# Designing a minibinder against a DUF1259 domain-containing protein

The target is a DUF1259 domain-containing protein from Bacillales, possibly one domain of a longer chain.

Target sequence: MEATINIGEQKVRLKANAITAIHYKNQFKSDILKDTLNAMGGVEAILKLQSLEGAEDYEKLQLLLDEIDTVLIYQFVWSWAKTADRNVEPFYEWINSVDMPPVTELLLEDGFVELLVGNVYRKK

Starting binder sequence: SKKTEKLAKKAIKTFLEELKDIVKDYGIDEYIEVDVDVDGDEDDLDKKVVSVIQPILEVADDDNEEFQIELQMAQNIFILDLIVILLRN

In silico complex, binder last:
């Protein structure tokens, strides 16, 4: 799985394969599948949408965005970037060296959602 | 808006169909009927989603880890679809 996204004024190659999970674990001491499952609110976000009966679209959007763990999203981007280019620096140096857009812009980039889903997809 | 509602209805239908497949794959369809029909004039699509997912969650407390992973993955994809729809409109 590959994509190229805009990070600031740069086009950054992103790649996902079995090595991505290894890069993530080495850098963050955590499991990328577990962290991806926990990066969003899941059922809690869905149930909260019902409580906003009659709310405007921007209020529903803010509720969903509030459940996203932004730091985990940045960690996934690093792991995909590291998989695509072995010269990518360790996370702290890399994140400080790029003009990382907000998660709302990342989610609109072509291939980004597919990369996220790929962190969890085990077969098929 | 009408465009946002149409896109959300499609995302909901996709999510409900995925839930139905998961329920069937894990043999839970004997206890739960997943109603994937969203074609009515019902304005309360959020209540439709909750009415389908809540019975699944009640039974899922007694199920295996692989089922829980697939269920949570389907929820995450649905949330992402909604966020993208709302961001673009």
């Amino acid at each position: 799985m590959e994509a190229t996204i805009n990070i600031g004024e740069q086009k950054v190659r992103l790649k996902a394969n079995a090595i991505t999970a290894i890069h993530y674990k080495n850098q963050f001491k955590s499991d990328i599948l577990k962290d991806t499952l926990n990066a969003m609110g899941g059922v809690e976000a869905i149930l909260k949408l019902q409580s906003l009966e009659g709310a405007e679209d921007y209020e529903k959007l803010q509720l969903l965005l509030d459940e996203i763990d932004t730091v985990l999203i940045y960690q996934f981007v690093w792991s995909w970037a590291k998989t695509a280019d072995r010269n990518v620096e360790p996370f702290y140096e890399w994140i400080n060296s790029v003009d990382m857009p907000p998660v709302t812009e990342l989610l609109l980039e072509d291939g980004f959602v597919e990369l996220l889903v790929g962190n969890v997809y085990r077969k098929k | 808006s009408k465009k946002t509602e149409k896109l959300a209805k499609k995302a909901i239908k996709t999510f409900l169909e995925e839930l139905k497949d998961i329920v069937k794959d894990y043999g839970i369809d004997e206890y739960i009927e997943v109603d994937v029909d969203v074609d009515g004039d019902e304005d309360d699509l959020d209540k439709k989603v909750v009415s389908v997912i809540q019975p699944i969650l009640e039974v899922a407390d007694d199920d295996n880890e692989e089922f829980q992973i697939e269920l949570q993955m389907a929820q995450n994809i649905f949330i992402l679809d909604l966020i993208v729809i709302l961001l673009r409109n």

The site is mostly helical. It includes hydrophobic target residues such as L37, M40, I46, L61, L64 and V120, along with the charged E53, D57 and K60. The 89-residue binder meets it mainly through helix 3, with further contacts from helix 2.

All structures and outcomes here are computed predictions, and no binding was measured. Each round makes substitutions in the template, meaning the best binder so far.

## Round 1: V84R

Binder V84, in helix 3, only grazes target L107, L108 and V113. Assume V84R is introduced. Is binding predicted to drop?

Result: No, it is predicted to rise. R84 packs against target L108 and hydrogen bonds to the backbone of L107 and E109. Arginine probably reaches polar groups that valine cannot use. V84R enters the template.

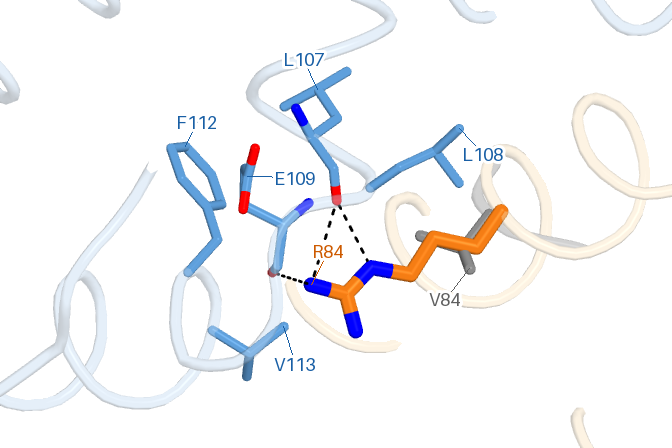
V84R, with the old side chain in gray, the new one in orange, and target residues including L107, L108 and E109 in blue. Dashes in these pictures mark polar contacts in a single prediction; the text follows the consensus of the predictions, so the two can differ.

## Round 2: L80F and L87V

In binder helix 3, L80 contacts target M40, L107 and F112, while L87 contacts target L61, T104 and L108. Is it true that L80F with L87V would leave binding unaffected?

Result: No, predicted binding drops. F80 adds target V113, but V87 loses target L108, and binder R84 loses its bond to target E109. Crowding at 80 or shorter reach at 87 could be responsible. Neither is kept.

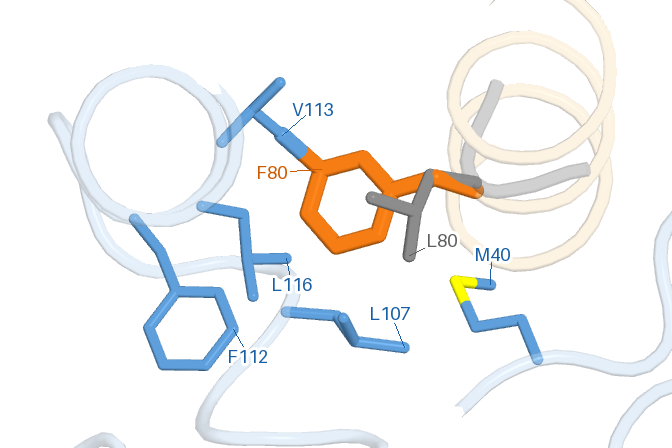
L80F beside target M40, L107, F112 and V113.

## Round 3: M73R

Binder M73, in helix 3, lies against target L37, V117, V120 and Y121. Good or bad for binding: M73R?

Result: Bad, according to the prediction. R73 touches target V120 and R122 and bonds to the V120 backbone, but gives up L37, V117 and Y121. A positive charge seems ill suited to a hydrophobic patch beside another arginine. M73 stays.

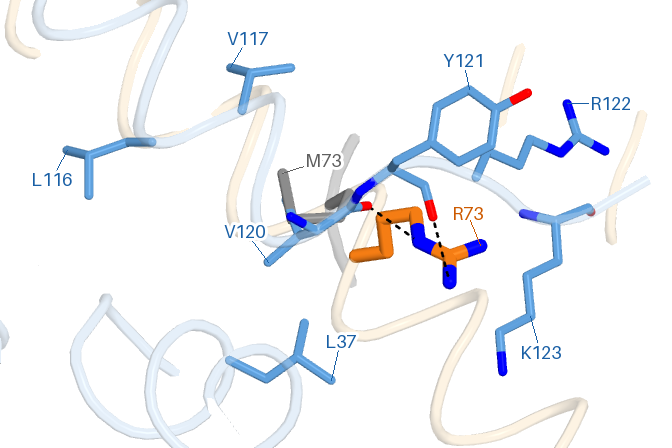
M73R among target L37, V117, V120, Y121 and R122.

## Round 4: V49M and M73V

Binder V49, in helix 2, touches target I46, and binder M73 spans the patch just described. Does V49M with M73V improve complementarity at the interface?

Result: No, modelled binding worsens. M49 still meets target I46, while V73 keeps target V120 and Y121 but loses L37 and V117. Valine may be too short, although V49M could also contribute. The template stands.

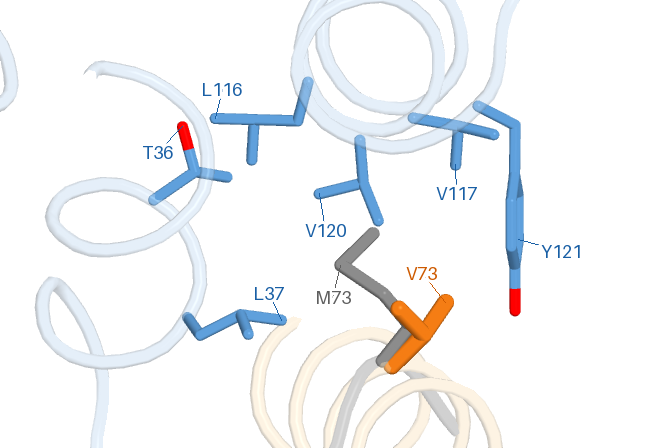
M73V near target L37, V117, V120 and Y121.

## Round 5: I79F, L80V, I83W and L86N

Along binder helix 3, I79 and L80 share target M40, I83 meets target L64, L65 and I68, and L86 meets target D57, K60 and L61. Assume I79F, L80V, I83W and L86N are introduced. Is binding predicted to drop?

Result: Yes, it is predicted to drop steeply. The binder can no longer be placed reliably, so its contacts are unknown. Added bulk and lost hydrophobic surface may together spoil the fit. All four are discarded.

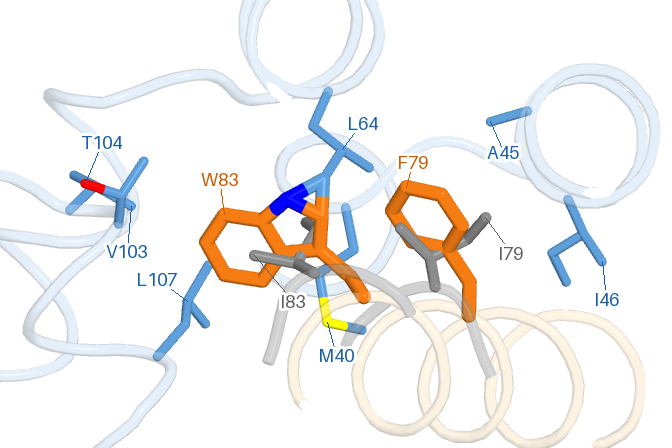
I83W and I79F with target M40, I46, L64 and L107.

## Round 6: F15W and V50R

Binder F15, in helix 1, brushes target I46, while binder V50, in helix 2, rests on target L47 and Q50. Is it true that F15W with V50R would leave binding unaffected?

Result: No, binding is expected to fall. W15 packs against target I46, but R50 loses target L47 and scarcely reaches Q50. Lost packing at 50 is a plausible cause, though not isolated. Neither is retained.

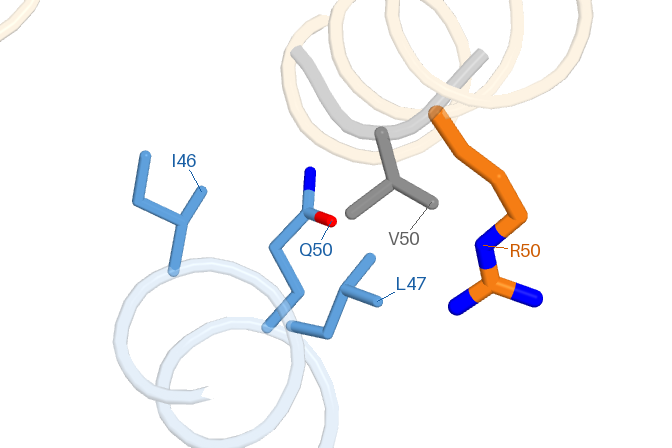
V50R beside target I46, L47 and Q50.

## Round 7: E66D

Binder E66, in helix 3, has no lasting contact with the target. Good or bad for binding: E66D?

Result: Neither, as predicted binding is about the same. D66 also stays clear of the target and keeps the charge, which probably explains the tolerance, although binder V50 loses touch with target Q50. The template is unchanged.

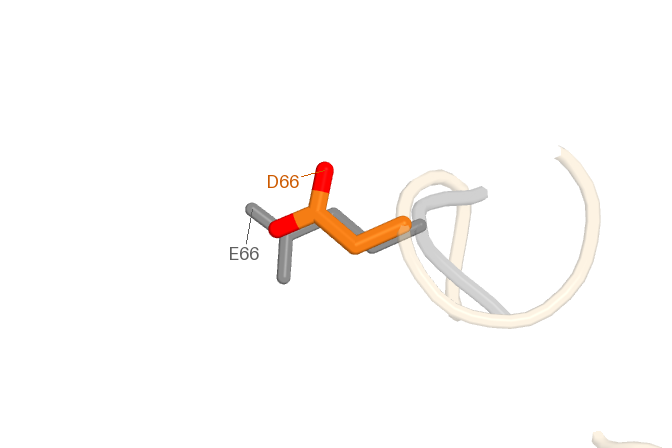
E66D, with no target residue near enough to draw.

## Round 8: V50W

Binder V50 sits against target L47 and Q50. Does V50W improve complementarity at the interface?

Result: No, computed binding worsens greatly. W50 touches the same residues, but contacts shift elsewhere: binder L57 loses target V43, and binder I53 gains target I46. The large ring may force helix 2 to sit differently. V50 stays.

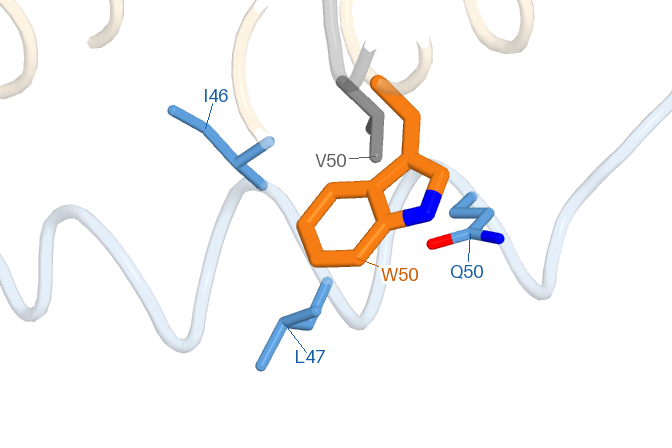
V50W beside target I46, L47 and Q50.

## Round 9: I83S

Binder I83 nestles among target L64, L65 and I68. Assume I83S is introduced. Is binding predicted to drop?

Result: Yes, it is predicted to drop. S83 makes only glancing contact with target L61, L64 and L107. Small, polar serine probably leaves this hydrophobic pocket underfilled. I83 stays.

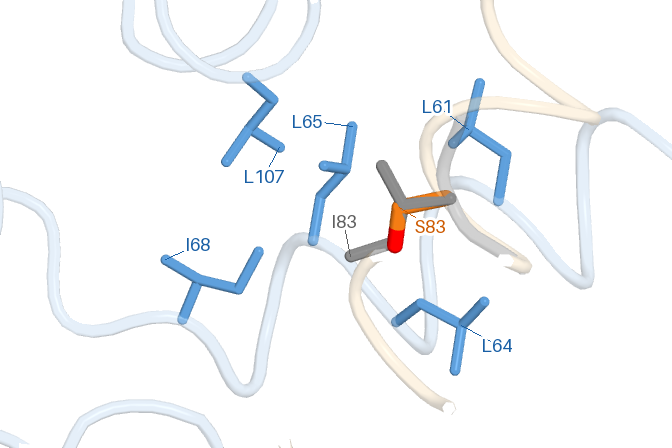
I83S among target L61, L64, L65, I68 and L107.

## Round 10: R84I

Binder R84 lies against target L108 and bonds to the backbone of L107 and E109. Is it true that R84I would leave binding unaffected?

Result: No, predicted binding falls sharply. I84 contacts target L107 and V113, but its side chain cannot form hydrogen bonds. As with the original valine, hydrophobic contact appears a poor replacement for them. R84 stays.

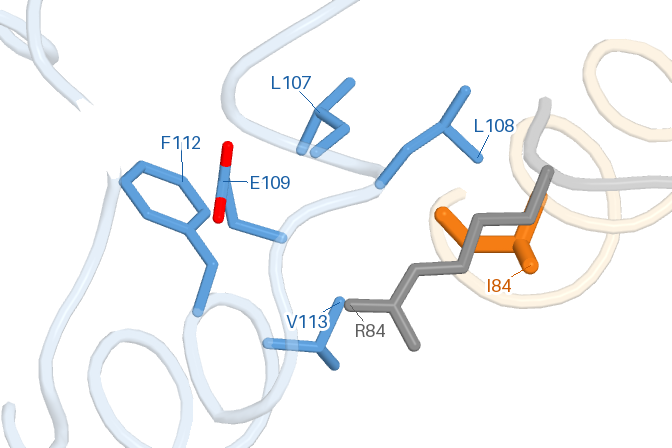
R84I near target L107, L108, E109 and V113.

## Round 11: F15Q, N76D, F78E and L86M

Binder F15 grazes target I46. In helix 3, binder N76 bonds to the backbone of target T36 and L37, F78 covers target I46, and L86 meets target D57, K60 and L61. Good or bad for binding: F15Q, N76D, F78E and L86M together?

Result: Very bad, by prediction, and no dependable arrangement of the complex emerges. Aspartate lacks asparagine's hydrogen bond donor, and glutamate brings charge to a hydrophobic contact, but no single substitution can be blamed. None is kept.

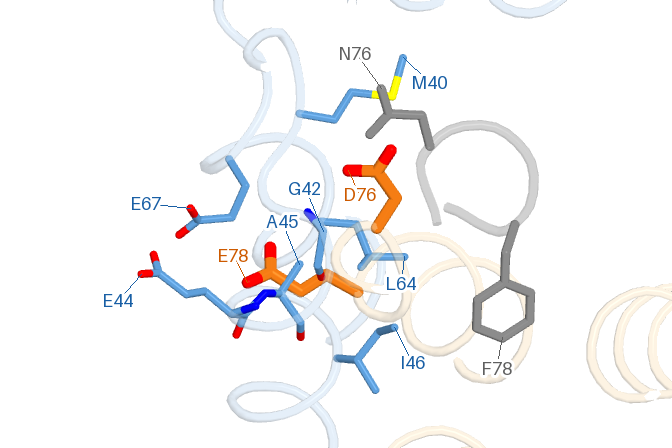
N76D and F78E laid onto the earlier design's pose, near target M40, G42, I46 and L64.

## Round 12: F15M and E70D

Binder F15 lightly touches target I46, and binder E70, in helix 3, leans on target Y121. Does F15M with E70D improve complementarity at the interface?

Result: No, modelled binding is essentially unchanged. M15 has no persistent contact, D70 hydrogen bonds to target Y121, and binder R84 loses its bond to target E109. Gains and losses may cancel. The template stands.

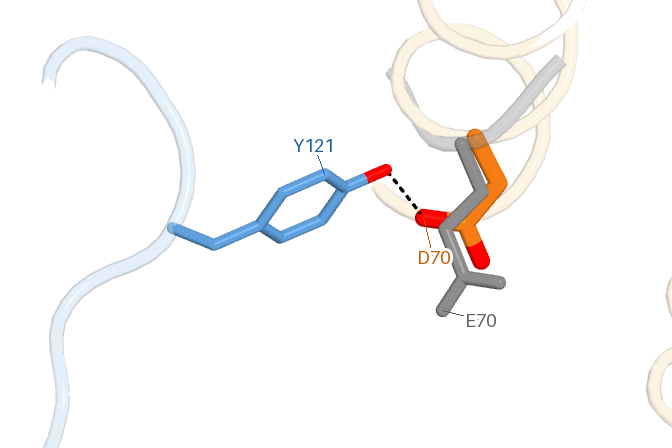
E70D beside target Y121.

## Round 13: Q54L, E66D, E70D and L80I

Binder Q54, in helix 2, skims target L47, and binder E66 makes no steady contact. Binder E70 meets target Y121, and binder L80 meets target M40, L107 and F112. Assume Q54L, E66D, E70D and L80I are introduced. Is binding predicted to drop?

Result: No, it is predicted to rise. I80 contacts target M40 and V113, D70 both touches and hydrogen bonds to target Y121, and L54 and D66 make no lasting contact. Earlier rounds with E66D or E70D were level, which hints at L80I, Q54L or a combined effect. All four enter the template.

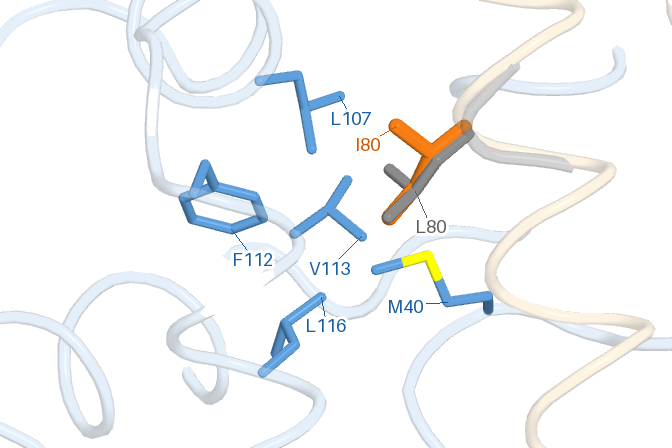
L80I among target M40, L107, F112 and V113.

## Round 14: I80R

Binder I80 rests against target M40 and V113. Is it true that I80R would leave binding unaffected?

Result: No, binding is expected to drop severely, and the binder's placement becomes uncertain. Burying a long, charged side chain in these hydrophobic surroundings is probably too costly. I80 stays.

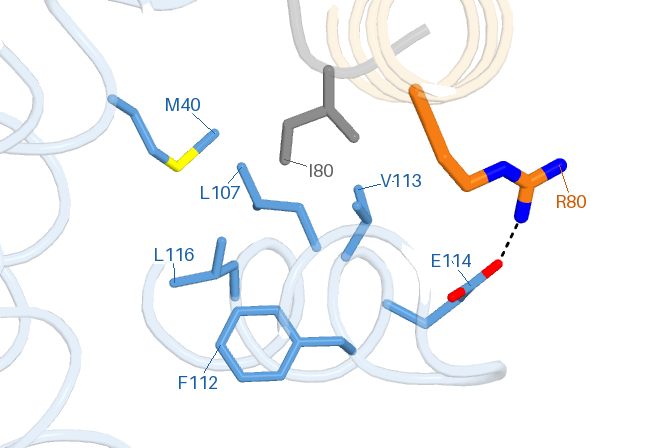
I80R among target M40, L107, F112 and V113.

## Round 15: D46L, I79E, I83V and L87F

Binder D46, in helix 2, touches target Q50. Binder I79 meets target M40 and G42, I83 meets target L64, L65, I68 and L107, and L87 meets target L61, T104 and L108. Good or bad for binding: D46L, I79E, I83V and L87F together?

Result: Very bad in the prediction, with no trustworthy complex to inspect. Charge at 79 is one suspect, and altered shapes at 83 and 87 may add to the damage. The set is discarded.

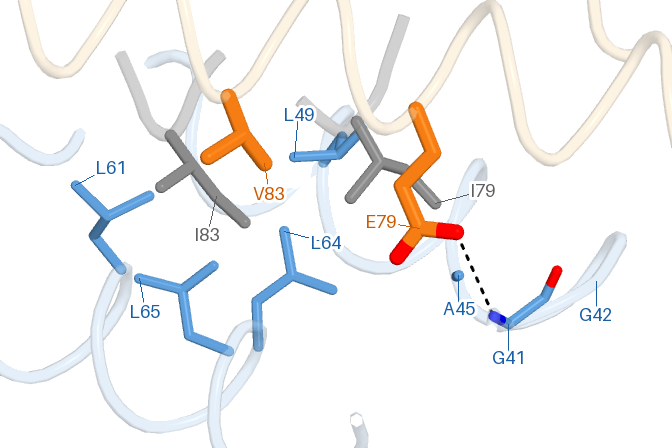
I83V and I79E near target G42, A45, L61, L64 and L65.

## Round 16: I77K

Binder I77, in helix 3, contacts target V113. Does I77K improve complementarity at the interface?

Result: No, computed binding stays about level. K77 still contacts target V113, perhaps through its carbon chain while the charge remains in water. Elsewhere, binder D66 gains a salt bridge to target R122, and binder D70 loses its bond to target Y121. I77 stays.

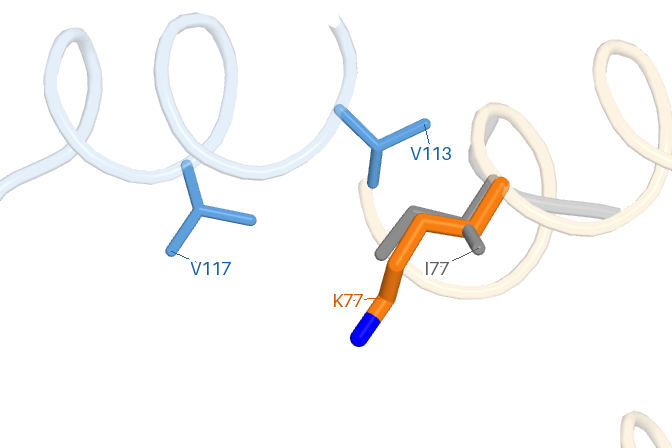
I77K beside target V113 and V117.

## Round 17: D46L and Q75T

Binder D46 touches target Q50. Binder Q75, in helix 3, lies against target G42 and bonds to the backbone of V43. Assume D46L and Q75T are introduced. Is binding predicted to drop?

Result: No, it is predicted to rise. L46 contacts target L49 and Q50. T75 gives up the hydrogen bond but fits against target G42, V43 and I46, and binder E42 gains a salt bridge to target K60. Better nonpolar packing at either position could explain the gain. Both enter the template.

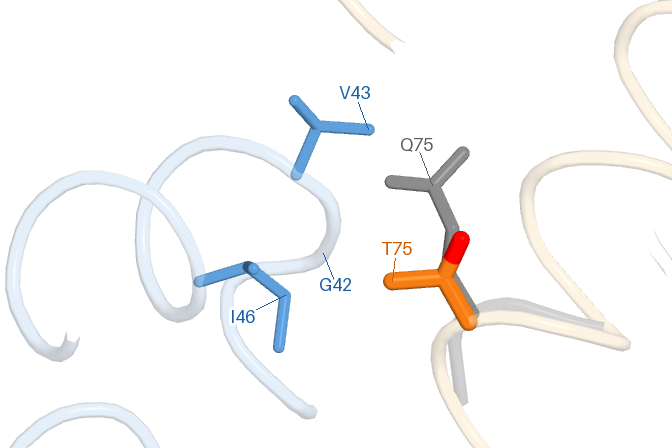
Q75T beside target G42, V43 and I46.

## Round 18: D43N and K47L

In helix 2, binder D43 sits against the like-charged target E53 and bonds to the backbone of G54. Binder K47 touches target Q50 and forms a salt bridge with E53. Is it true that D43N with K47L would leave binding unaffected?

Result: Yes, predicted binding is essentially unaffected. N43 makes no steady contact, and L47 keeps only target Q50. Relief of the repulsion may offset the lost salt bridge and hydrogen bond. Neither is adopted.

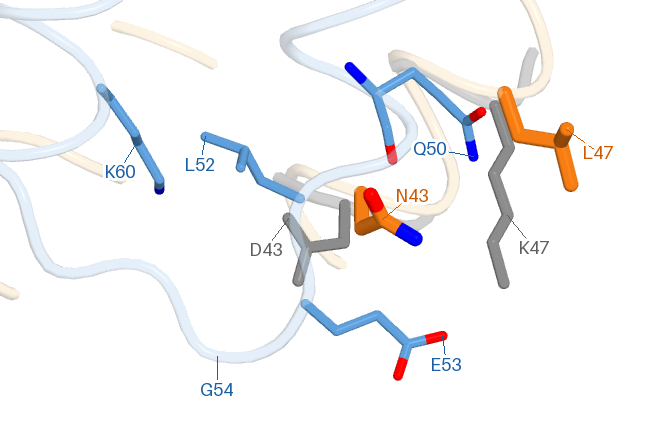
D43N and K47L near target Q50, E53 and G54.

## The resulting design

The best design overall is the template from round 17, which is predicted to bind far better than the start. It carries D46L, Q54L, E66D, E70D, Q75T, L80I and V84R.

Final binder sequence: SKKTEKLAKKAIKTFLEELKDIVKDYGIDEYIEVDVDVDGDEDDLLKKVVSVILPILEVADDDNEDFQIDLQMATNIFIIDLIRILLRN

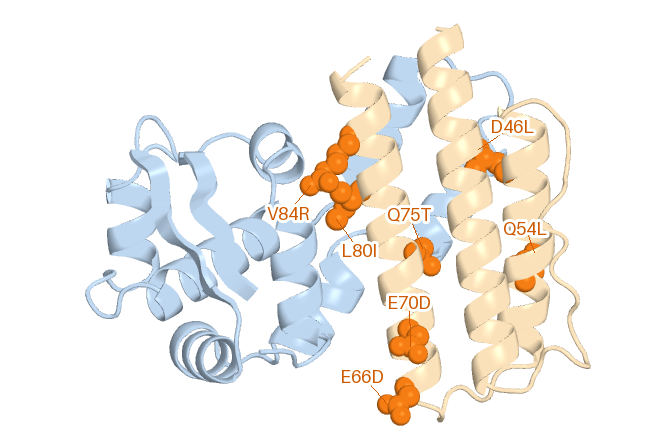
The whole final complex, with the target in pale blue, the binder in pale orange, and side chains that differ from the start as orange spheres.

## What this target wants from a binder

The predictions favor a closely fitted hydrophobic face on binder helix 3. They prefer a long, nonpolar side chain at 73 to span target L37, V117, V120 and Y121, and medium-sized aliphatic ones at 80, against target M40, and at 83, against target L64, L65 and I68. Binder F78, I79, L86 and L87 extend this face, although they were changed only in groups.

Hydrogen bond donors are favored where target backbone is within reach. The clearest case is binder R84 with target L107 and E109, and binder N76 appears to play a similar part at target T36 and L37.

On binder helix 2, the predictions favor compact valine at 50. Leucine at 46 is favored as a pair with threonine at 75 in helix 3. Binder positions 66 and 77 tolerate the substitutions tried, as do 43 and 47 when changed together.

The predictions argue against arginine at 73 or 80, tryptophan at 50, a small polar residue at 83, and valine or isoleucine at 84. They also disfavor changing size or polarity at several positions of the helix 3 face at once.